Interviewer: The target is Protein TusB from Enterobacterales: MLHLLIHSPFKCDFNALLRMLAGGDDVLLLQDGVLAALVESHSLNCLLEKDISLHVLREDVVARGLSAQISPKAGMVSYTDFVALTVKHPKQMTW

The starting nanobody, numbered sequentially along its chain, is: DVQLQASGGGSVQAGGSLRLSCVASQNLPYLSTMGWYRQVPGSQRERVALIQIGAINYAGSVEGRFTISRDNAKNSIYLQMNNLKPEDSAVYYCRARDYGDYWGQGTQVTVSS

A model of the two together, with the target as the first chain:
Amino acid sequence: MLHLLIHSPFKCDFNALLRMLAGGDDVLLLQDGVLAALVESHSLNCLLEKDISLHVLREDVVARGLSAQISPKAGMVSYTDFVALTVKHPKQMTW
Amino acid sequence: DVQLQASGGGSVQAGGSLRLSCVASQNLPYLSTMGWYRQVPGSQRERVALIQIGAINYAGSVEGRFTISRDNAKNSIYLQMNNLKPEDSAVYYCRARDYGDYWGQGTQVTVSS
């Protein structure tokens, strides 16, 4: 399943997202959701403990001036990769 | 249907090195997440290393000692294991996750004191 986080982890039910994650899920951080991938953040550590693949949209990181603060442990992806992830997963959930 | 073939296990003295290989029977999509897991009898399977587009992640116990890599031309991933310790002894499984969830049959690694 693909999980799209579009809201800041500080302004949504981030714990509900963590409870819904299953092994092998993809998580893509978009818009303000990119804040979940800040280096050494609590939200990043929680996501990395799950057996999931973590991605962050490069365009949304750059638009917020966060390129230097995003952890290299989150996979930086393009808009083209984002589209391919949505095609890969027929079931999606947005947060 | 994708099959994964893991190889490269064996016996080695502590401080030694091994290189594991995992070959897929067909091309895997570029968005596939691939990785290595290990299991000691009586324990749950433990994540060792993951490789995905744009990121590589290691378990804390192997970081700095193990290196995962992917060769798309050979449909393969590798795990270079350096400075091996007795606690690294396990059956090592490769995994590919994409449209399906595929596991290799495993390869035994034994590290002697």

Designer: All structures and binding effects here are computed estimates, with no experimental test behind them.

Interviewer: The first mutant combines Q52N and A55V in CDR2. Q52 rests on target S53 and hydrogen-bonds to H55 and the L54 backbone, while A55 skims target P72 through G75. What happens?

Designer: The pair is predicted to destabilize the complex greatly, and no reliable pose emerges. Asparagine may be too short for glutamine's bonds, but either substitution could be responsible.

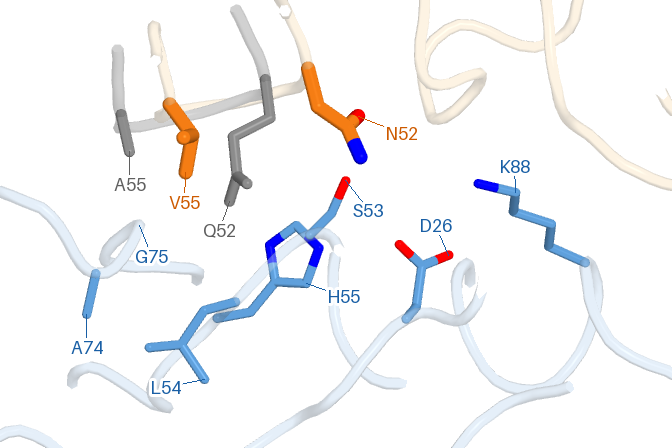
Q52N and A55V near target S53, H55 and G75, with old side chains gray, new ones orange and target residues blue. Throughout, dashed lines are the polar contacts of just the one model drawn; the text follows the consensus of the predictions, so the two can differ.

Interviewer: What about T33Y in CDR1? T33 packs against target S53 and hydrogen-bonds to it.

Designer: Predicted binding is essentially unchanged, so the template stays. Tyrosine lies against target G24, I52 and S53 and hydrogen-bonds to D51, perhaps just offsetting the lost threonine bond.

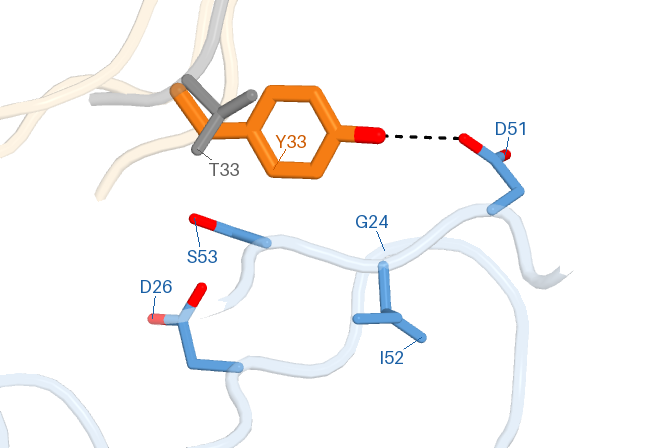
T33Y beside target G24, D51, I52 and S53.

Interviewer: Next come G54L in CDR2 and R97N in CDR3. G54 grazes target P72 and A74 through M76, and R97 leans on target G24.

Designer: This mutant is predicted to bind worse. Neither new side chain makes more than glancing contact, and binder T33, Q52 and N57 each lose a hydrogen bond. The two effects can't be separated.

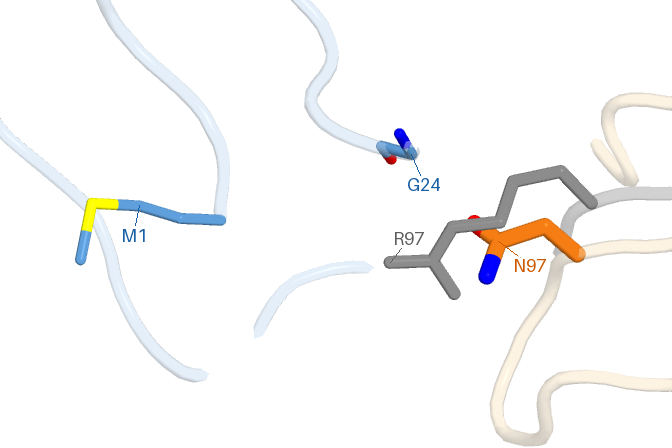
R97N near target M1 and G24.

Interviewer: CDR3's R95 forms a salt bridge with target D51. How does R95W fare?

Designer: It brings a large predicted loss, with no dependable pose. Tryptophan is bulky and uncharged, so it presumably cannot replace arginine's pairing with the aspartate.

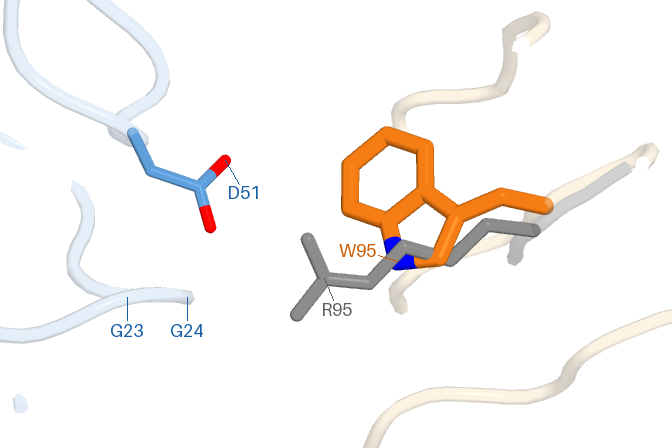
R95W near target G23, G24 and D51.

Interviewer: And A55V alone, where alanine skims target P72 through G75?

Designer: It is predicted to bind far worse, again without a settled pose. There may be no room for a branched side chain. This could account for the first mutant's result, leaving Q52N's own effect unknown.

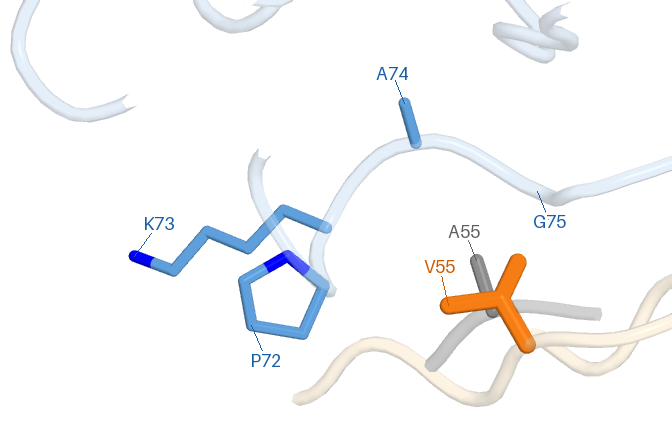
A55V beside target P72 through G75.

Interviewer: Take I53Y with N57D, both in CDR2. I53 brushes target H55, G75, V77 and D81. N57 packs on target K73 and hydrogen-bonds to its backbone.

Designer: Together they are predicted to destabilize the complex severely, and the placement is uncertain. Tyrosine might crowd the site, or aspartate might miss asparagine's hydrogen-bond donor.

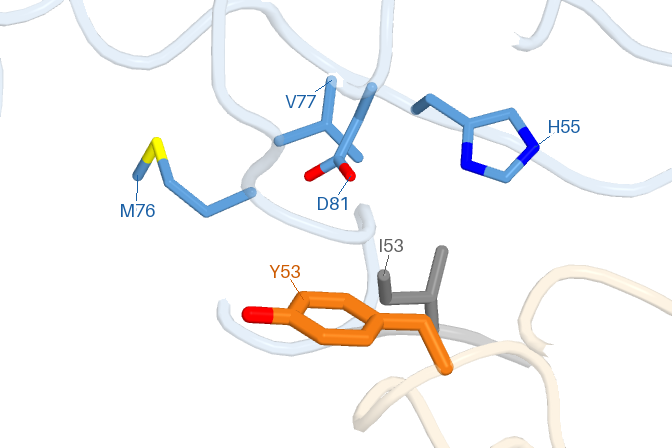
I53Y laid onto the earlier design's pose, near target H55, V77 and D81.

Interviewer: What if those same residues undergo I53V and N57H?

Designer: That is a predicted loss. Valine keeps isoleucine's light contacts, while histidine makes no lasting ones. Losing the hold on target K73 is a plausible cause, though valine may contribute.

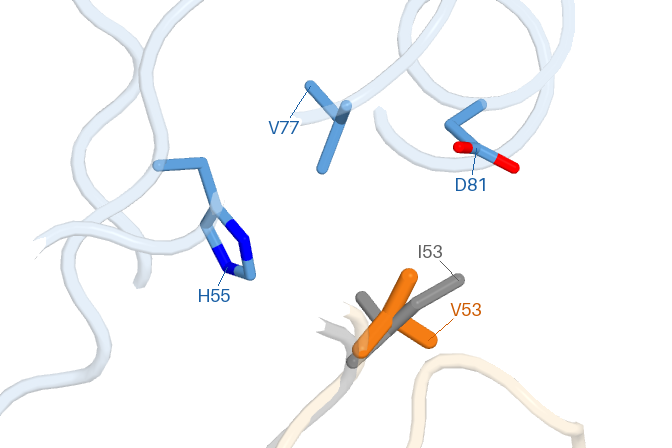
I53V near target H55, V77 and D81.

Interviewer: Now T33S, at the threonine that packs on and hydrogen-bonds to target S53.

Designer: It is predicted to stabilize the complex and becomes the template. Serine keeps the hydrogen bond without the packing. Framework Y37 now packs on target D51, and framework R47 bonds to the target's I52 backbone instead of L48's. Both shifts also accompany tyrosine at 33, so the contacts don't fully explain the gain.

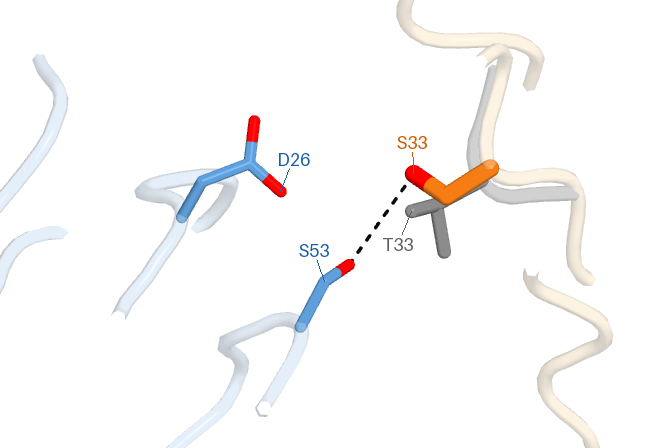
T33S beside target D26 and S53.

Interviewer: How about G54R with R95K? G54 lies lightly against the target around G75, and R95 pairs with target D51.

Designer: The mutant is predicted to bind much worse. R54 packs along target G75 through V77 and forms a salt bridge with D81, but K95 has no steady partner. Positive charge alone may not suffice at 95, although R54 could share the blame.

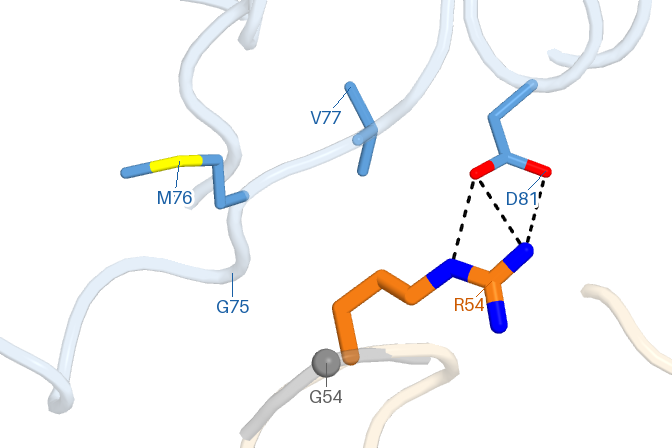
G54R beside target G75, M76, V77 and D81.

Interviewer: CDR2's L50 only grazes target I52 and S53. What does L50I do?

Designer: It is predicted to destabilize the complex. Isoleucine makes no steady contact, binder S33 loses its bond to target S53, and a salt bridge to target D51 passes from binder R47 to R97. Leucine's shape may help position its neighbors.

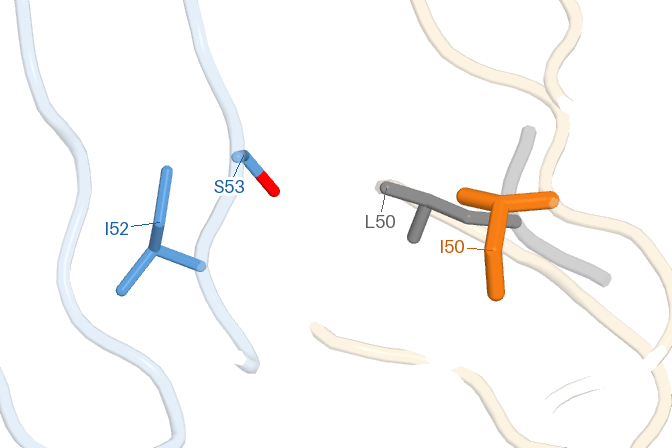
L50I near target I52 and S53.

Interviewer: And L50D, at that same leucine?

Designer: Here the predicted loss is large. Aspartate also loses touch with the target, and binder R47 again cedes its salt bridge to R97. A negative charge near target D51 may compound the loss of leucine's shape.

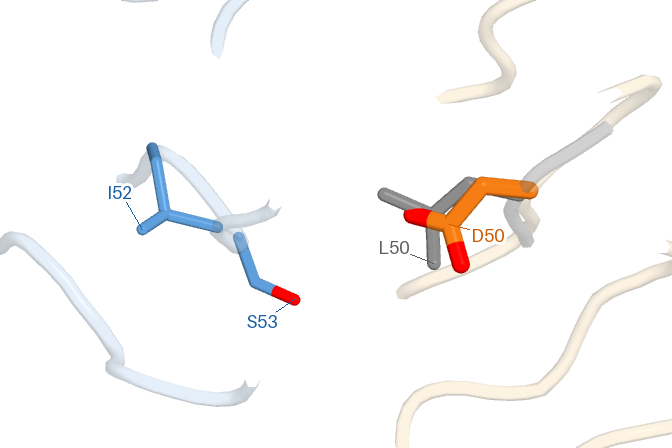
L50D near target I52 and S53.

Interviewer: N57R replaces the asparagine that bonds to the target's K73 backbone. What follows?

Designer: It is predicted to bind worse. Arginine packs on target L48 and K73 but bonds to the I52 backbone instead. Asparagine's short amide seems better matched to the K73 backbone.

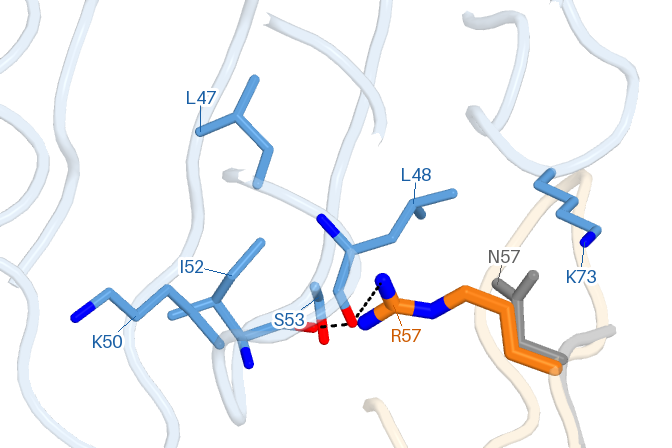
N57R among target L48, I52 and K73.

Interviewer: Consider L31T in CDR1 with R97F. L31 packs on target D81, A84 and L85. R97 rests on target G24 and hydrogen-bonds to its backbone.

Designer: The pair gives a large predicted gain and is the new template. T31 packs on target A84, F97 on G24, and both backbones hydrogen-bond to target K88. Binder Y30, Q52 and I53 add packing on target A84, H55 and V77, respectively. A smaller residue at 31 may let the nanobody sit closer, though this mutant can't apportion credit.

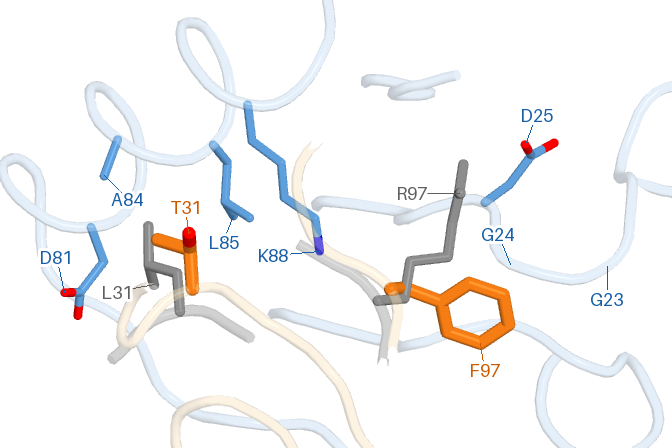
L31T and R97F near target G24, A84 and K88.

Interviewer: Then T31V with F97R, changing those residues on target A84 and G24 and restoring the arginine?

Designer: This is predicted to bind better still, and it becomes the template. Valine packs on target K88 as well as A84, R97 regains its G24 bond, and both backbone bonds to K88 persist. Only L31V separates this from the T33S template, so that substitution is enough for a large predicted gain. Compact, nonpolar valine probably suits alanine and lysine's hydrocarbon stem.

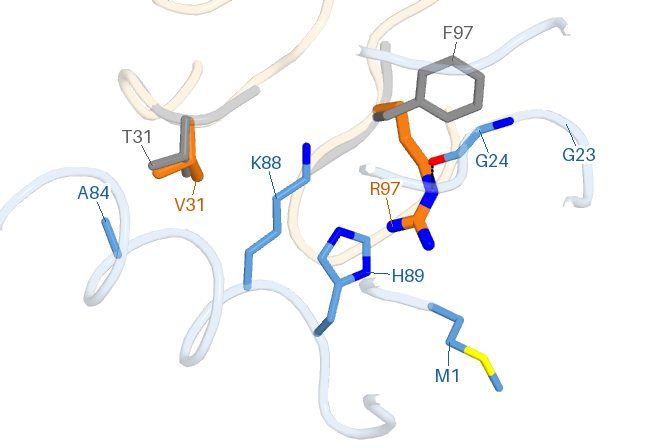
T31V and F97R near target G24, A84 and K88.

Interviewer: What about I53F with Y99S? I53 now packs on target V77 and D81, and CDR3's Y99 on target V87 and K88.

Designer: They are predicted to destabilize the complex sharply, leaving no trustworthy pose. Phenylalanine may be too large, as tyrosine may be at 53, or serine may give up too much packing.

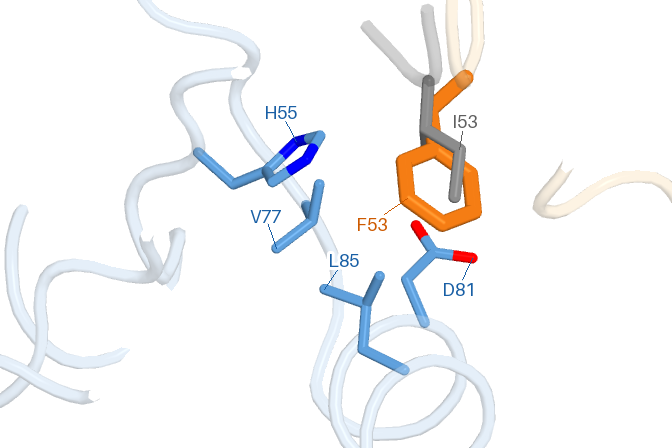
I53F near target H55, V77, D81 and L85.

Interviewer: And R95Y, at the salt bridge to target D51?

Designer: The predicted loss is large. Tyrosine merely brushes target G24, the salt bridge disappears, and binder Q52 loses its hydrogen bond to target H55. As with tryptophan and lysine, the likely missing piece is arginine's guanidinium group.

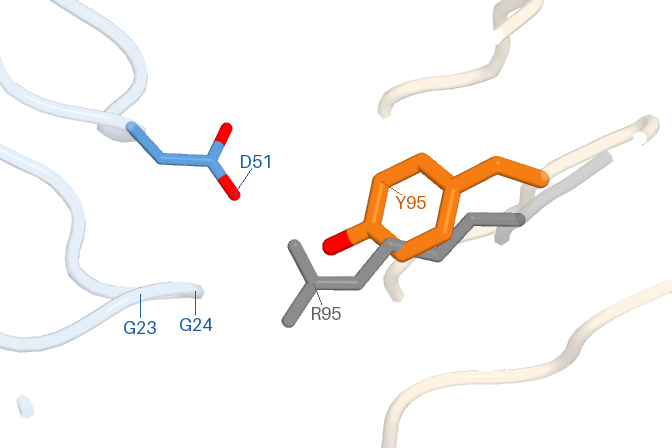
R95Y near target G23, G24 and D51.

Interviewer: Which design comes out best overall?

Designer: The one carrying L31V and T33S, which has a confidently modeled interface and is predicted to bind far better than the start: DVQLQASGGGSVQAGGSLRLSCVASQNLPYVSSMGWYRQVPGSQRERVALIQIGAINYAGSVEGRFTISRDNAKNSIYLQMNNLKPEDSAVYYCRARDYGDYWGQGTQVTVSS

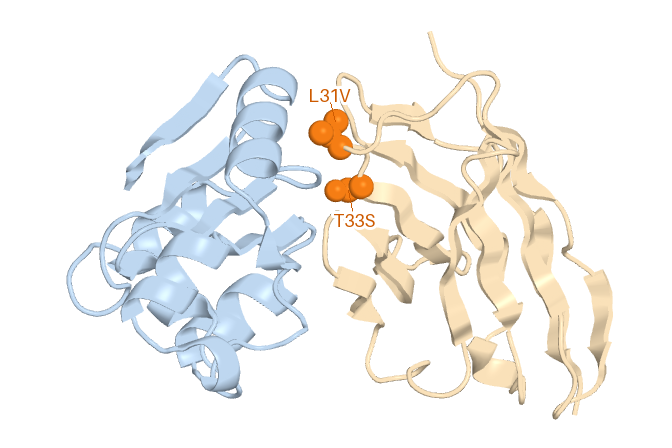
The final complex, with the target pale blue, the binder pale orange and side chains that differ from the start as orange spheres.

Interviewer: So what does this target want from a binder?

Designer: The predictions favor arginine at 95 facing target D51, supported by framework Y37 and R47. Against the target's helix, they favor compact valine at 31 on A84 and K88, with Y30 bonding to D81 and Y99 covering V87 and K88. R97 links target G24 and K88. Small polar groups suit the neighboring strand and loop: serine at 33 for target S53, glutamine at 52 for L54 and H55, and asparagine at 57 for K73.

Keep leucine at 50 and alanine at 55, however slight their contacts look. Avoid replacing R95 or N57, and be wary of aromatics at 53 or bulk at 54, though the evidence for those two comes only from paired substitutions.